User: What is the target, and where does the minibinder sit?

Target sequence: MRLLNEETTLKLDGFTVRLRPSLRCALAIAEEHGPEPADFCGKLFKGHLGIVADLFAYGIEDGEQRARALAWLTGSGPLRKRMEAVSLPLYRFTLRLAGADPDARASTSREPSRPVAFNKALAELFGFATGILHWSPDAAWRATPHEIAQAMRVWRKAQPGYEPNDDERAEAALSNTFDRQAFETLKNMTA

Starting binder: MIKKMTRKEMIKLLEILMVLLHRLKKEVDENGGASKEELEKTFKIYMEALNEYWNRFIRSEILN

Modelled complex:
Amino acid sequence: MRLLNEETTLKLDGFTVRLRPSLRCALAIAEEHGPEPADFCGKLFKGHLGIVADLFAYGIEDGEQRARALAWLTGSGPLRKRMEAVSLPLYRFTLRLAGADPDARASTSREPSRPVAFNKALAELFGFATGILHWSPDAAWRATPHEIAQAMRVWRKAQPGYEPNDDERAEAALSNTFDRQAFETLKNMTA
Amino acid sequence: MIKKMTRKEMIKLLEILMVLLHRLKKEVDENGGASKEELEKTFKIYMEALNEYWNRFIRSEILN
């Protein structure tokens, strides 16, 4: 059923919750705290309680886990420590809302796209899933932006006249150098 | 340099930057603002990388 594990697991005072970066969650966050990933990531960085509550409300699909997480968030005790405990996992979760590939081996496009607001692009993903791929609306809402983008890639490869782009060929050739380059960049930044 | 990175490289960079941001924010909170300038600089780099990732690798796929 699930091709990639995009879920984020949080451990909250002896219980565990799972967040799924669904299209429904991404659009809700963008509408309430966006419109761009930089906007809602900035709110999260500043410790905005409302975005964390919304990430729990829209990201946790299990109703019991969701209720416990929201109660934990609004409970008594030092708020700063609770926010600190979840900040890193939630930063990672917001990457997934923006469509980040949990398997960093996926190919990429080099062509700049037209400027399109993040929430409008998410709506177009929904339209592609339901109108072109013929998924039910429920399946499309529960899918992640990455899952739909991957399905679009496969669908395009199956179309008449498809030709692999330069990024797809280059990514296969460069996959081994990424870890070294990223490591050297980090060393220069963290020295 | 960010503009030349592959999707895989960008995701790894973003993950590294998240760890750095977490450590820097704790240091600033605990030391009363020491290294605040470094935190803001690192945050701007993270935001630039996130926007570049979205624009180059997700938004472009939707439009192509």

Advisor: The target is a phage tail assembly chaperone from Xanthobacter, or possibly one domain of it. The modelled site spans several helices and a long loop, mixing hydrophobic and charged side chains. The binder has 64 residues and two helices. All structures and outcomes here are computed, not measured in a lab.

User: H22I: keep or toss, binding-wise?

Advisor: Either, since predicted binding is about the same, and the starting design remains the baseline. The mutation replaces a polar ring in the binder's first helix with a branched hydrocarbon. Neither version is placed reliably on the target, so there are no contacts to interpret.

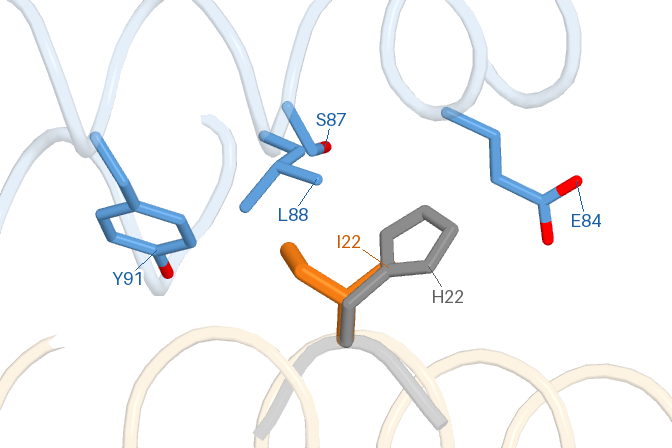
H22I with target Glu84, Ser87, Leu88 and Tyr91, showing the old side chain in gray, the new in orange and target residues in blue. Here and below, any dashes link polar atoms that lie close in one sampled model; only those that persist from model to model count as bonds in the text.

User: Does K25F weaken or strengthen binding?

Advisor: It weakens predicted binding, so Lys25 stays. This candidate trades a flexible, charged side chain on the first helix for an aromatic one. With the docking uncertain before and after, the cause is unclear.

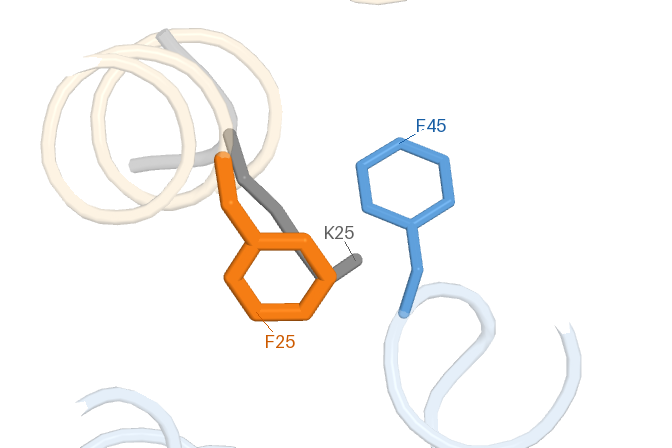
K25F beside target Phe45.

User: Is binding preserved in the F43Y candidate?

Advisor: Yes, essentially preserved in the prediction, and the baseline stands. Adding a hydroxyl to this ring in the binder's second helix still leaves the complex without a dependable arrangement.

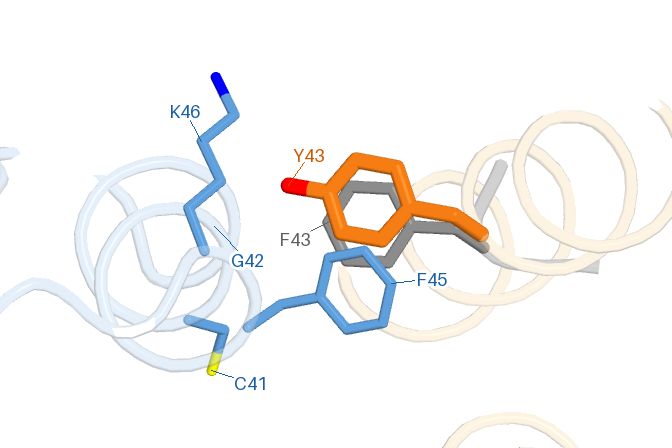
F43Y with target Cys41, Gly42, Phe45 and Lys46.

User: How does N64G affect the thermodynamic favourability of binding?

Advisor: It is predicted to be about the same, so the mutation is not adopted. Glycine removes the amide side chain from the binder's last residue and allows more backbone freedom, but the binder's placement remains unresolved.

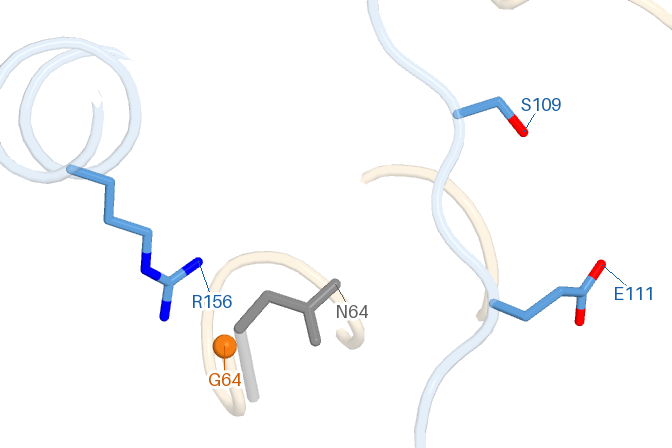
N64G with target Ser109, Glu111 and Arg156.

User: Keep or toss R7N?

Advisor: Either; computed binding hardly moves, and the baseline retains Arg7. The shorter, neutral asparagine on the first helix grazes target Ala104, Arg105 and Ala106. The baseline offers no reliable contacts for comparison, but such a light touch apparently adds little.

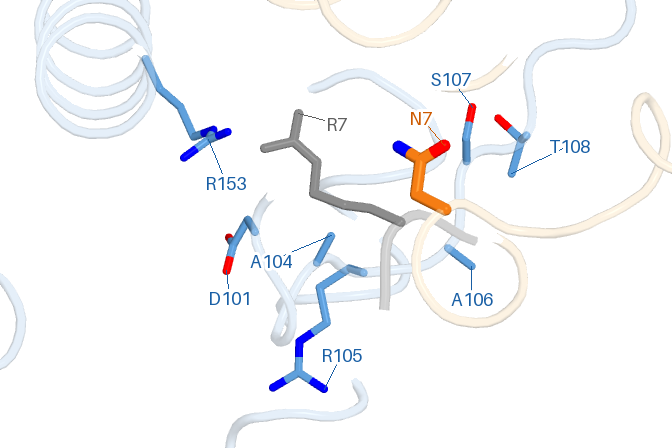
R7N with target residues including Ala104, Arg105 and Ala106.

User: Does I11Y weaken or strengthen binding?

Advisor: It strengthens predicted binding, and this candidate becomes the baseline. With isoleucine at this first-helix position, the binder has no settled placement. Tyrosine rests against target Leu95, Ala100, Asp101 and Pro102, where a helix gives way to the long loop, and hydrogen-bonds to target Arg96. A broad ring with a polar tip plausibly suits this partly hydrophobic, partly polar corner.

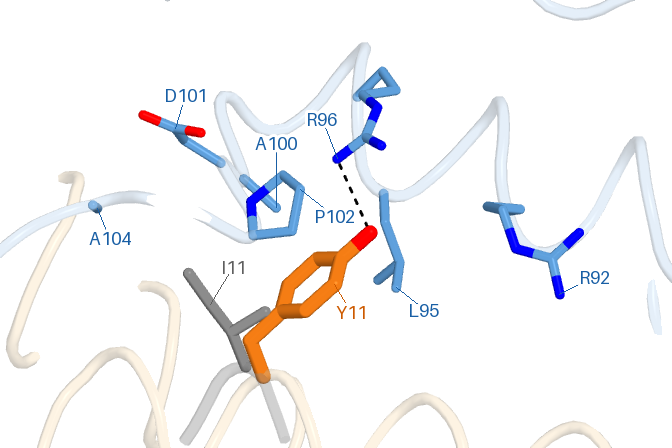
I11Y with target Leu95, Arg96, Ala100, Asp101 and Pro102.

User: Is binding preserved when R7H is added?

Advisor: Yes, modelled binding is essentially preserved, and the baseline is unchanged. Both side chains lie against target Ala104. Histidine removes the close approach between the positive charges of binder Arg7 and target Arg153, yet gains nothing, suggesting that this repulsion costs little.

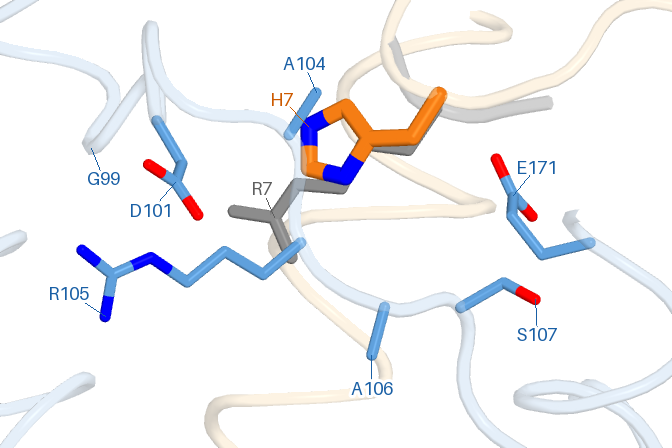
R7H with target residues including Asp101, Ala104 and Ser107.

User: What does Y11W do to the favourability of binding?

Advisor: It goes down in the prediction, so Tyr11 stays. The tyrosine's defined seat against target Leu95 and the adjoining loop gives way to an uncertain placement of the whole binder. Tryptophan is bulkier and lacks the hydroxyl, so shape, hydrogen bonding or both may matter. Aromatic character alone seems insufficient.

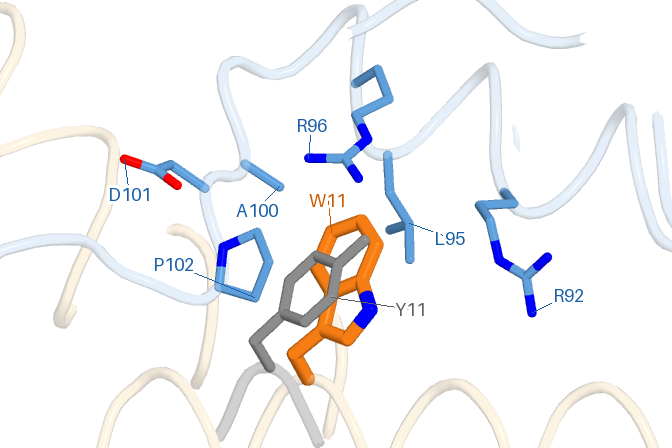
Y11W with target Leu95, Arg96, Ala100 and Pro102.

User: M5I: keep or toss?

Advisor: Either, as expected binding is about level, and Met5 remains. In the loop before the binder's first helix, methionine has no consistent partner, while isoleucine just brushes target Asp179. Elsewhere, binder Trp54 loses contact with target Ala98, at no evident net cost.

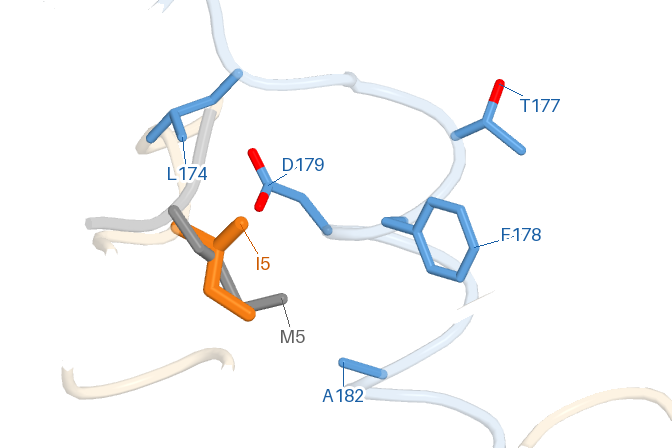
M5I with target Thr177, Phe178 and Asp179.

User: Does F43I weaken or strengthen binding?

Advisor: It strengthens binding in the model, making I11Y+F43I the baseline. Phenylalanine on the second helix contacts target Gly42 and Phe45, whereas the smaller isoleucine meets Phe45 and Lys46.

Other contacts shift too. Binder Tyr46 now settles against target Cys41 and Phe45, and the backbone of binder Ile62 hydrogen-bonds to target Arg156. Meanwhile, binder Lys25 and Leu39 leave target Phe45, and binder Met47 leaves target Gly42. Removing the ring may let the second helix seat better, though no single contact can take the credit.

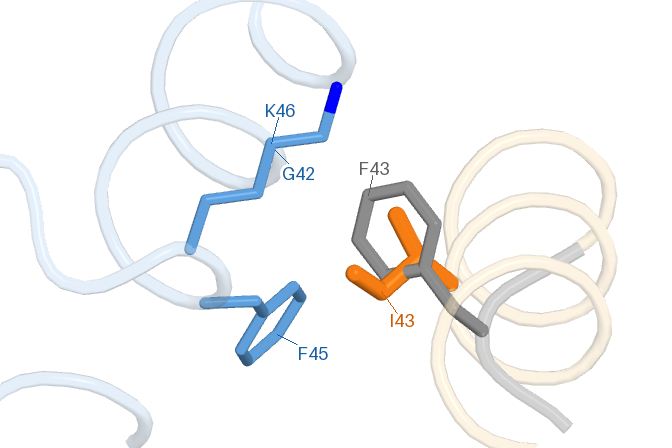
F43I with target Gly42, Phe45 and Lys46.

User: Is binding preserved in the L14S candidate?

Advisor: No, predicted binding is greatly reduced, and Leu14 stays. This first-helix leucine presses against target Leu95, which binder Tyr11 also touches from one turn away. With small, polar serine, the binder no longer docks reliably. The likely reason is the loss of a hydrophobic contact that shields Leu95 from water.

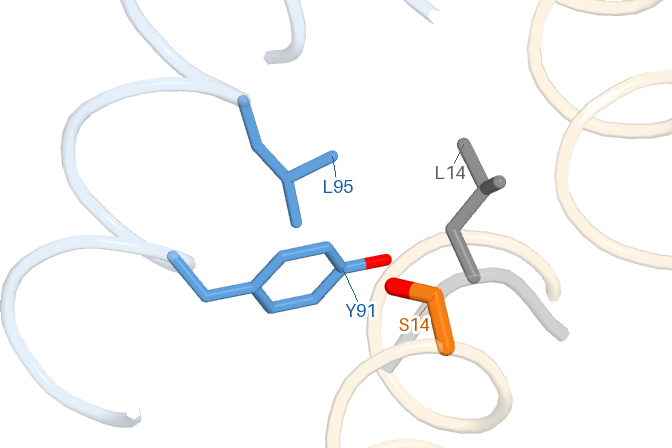
L14S with target Tyr91 and Leu95.

User: How is the favourability of binding affected by S60N?

Advisor: It is computed to be essentially unaffected, so the baseline holds. Serine, near the end of the second helix, sits against target Arg110, while the larger asparagine only skims Arg110 and Pro112. Binder Arg7 also moves away from target Arg153, again without a net benefit.

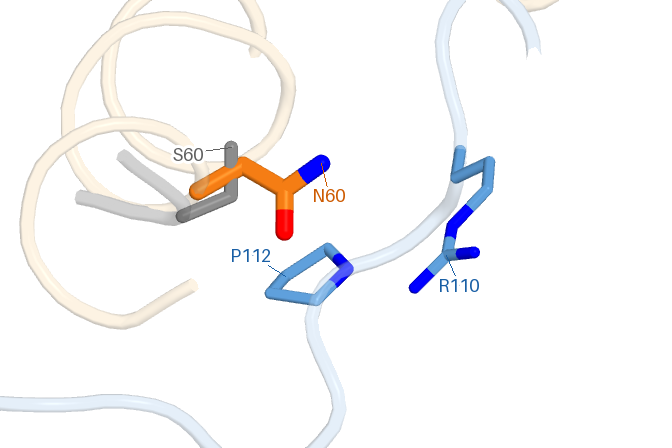
S60N with target Arg110 and Pro112.

User: Is M5L one to keep or toss?

Advisor: Either; predicted binding is steady, and the mutation is not carried forward. Neither hydrophobic side chain makes a lasting target contact from this loop. Binder Glu61 gains a contact with target Arg153, apparently too little to matter.

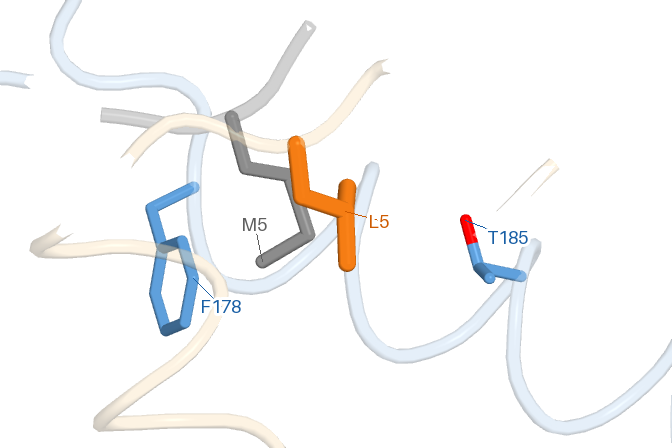
M5L with target Phe178 and Thr185.

User: Does D29E weaken or strengthen binding?

Advisor: It weakens modelled binding, so Asp29 remains. Both acids touch target Arg80 from the first helix, but glutamate's extra methylene brings its negative charge near target Glu84. Binder Tyr11 also loses its hydrogen bond to target Arg96. Either change could outweigh the contacts gained by binder Met47 with target Gly42 and by binder Trp54 with target Pro37.

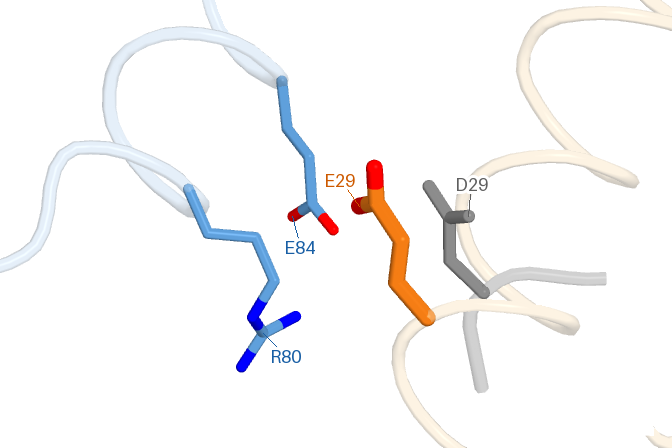
D29E with target Arg80 and Glu84.

User: Is binding preserved with W54V?

Advisor: Preserved and greatly improved in the prediction, so this candidate becomes the baseline. Tryptophan on the second helix lies against target Phe118 and Ala121. The much smaller valine keeps Phe118 and picks up Pro37.

Farther along, binder Asn55 and Ser60 gain contacts with target Pro112, and the backbone of binder Leu63 hydrogen-bonds to target Ser113, although binder Arg59 loses its packing against target Val116. A compact hydrophobic side chain may let this end of the binder fit more closely along the target's loop.

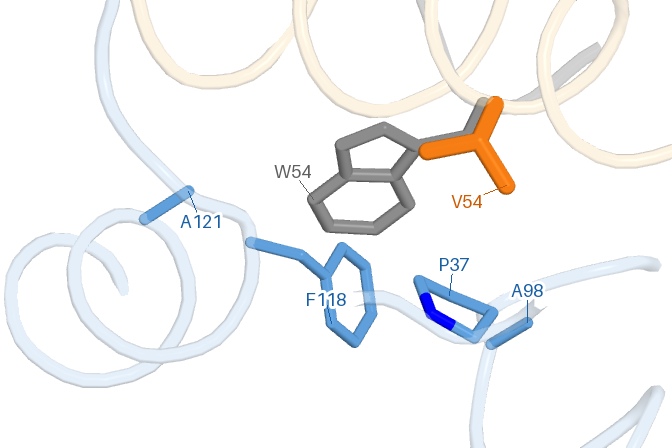
W54V with target Pro37, Ala98, Phe118 and Ala121.

User: Which design is best overall?

Advisor: I11Y+F43I+W54V, which is predicted to bind far better than the start and has a confidently modelled interface.

Its sequence: MIKKMTRKEMYKLLEILMVLLHRLKKEVDENGGASKEELEKTIKIYMEALNEYVNRFIRSEILN

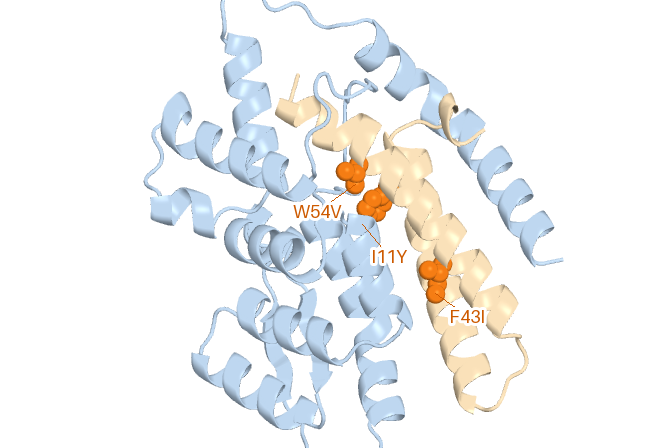
The whole final complex, with the target pale blue, the binder pale orange and the side chains of I11Y+F43I+W54V as orange spheres.

User: What does this target want from a binder?

Advisor: On the binder's first helix, the predictions favor tyrosine at position 11 and leucine at 14, both against target Leu95, with the tyrosine also hydrogen-bonding to target Arg96. Binder Met18 extends that patch toward target Leu88 and Tyr91, although no mutation tests it.

On the second helix, they favor compact hydrophobic side chains over large rings: isoleucine at 43 against target Phe45, and valine at 54 against target Pro37 and Phe118. Beyond that, the binder follows the target's long loop through packing and hydrogen bonds. Modelled salt bridges join binder Glu30, Arg59 and Glu61 to target Lys81, Glu36 and Arg153 respectively, but their individual worth is untested.

The predictions argue against tryptophan at binder position 11, serine at 14 and a longer acid at 29, near target Glu84. Phenylalanine at 25 also fares worse, though only tried in the uncertainly docked starting design. The mutations tried at 5, 7 and 60 make little difference, while the neutral results at 22 and 64 say less, because they come before the binder has a reliable placement.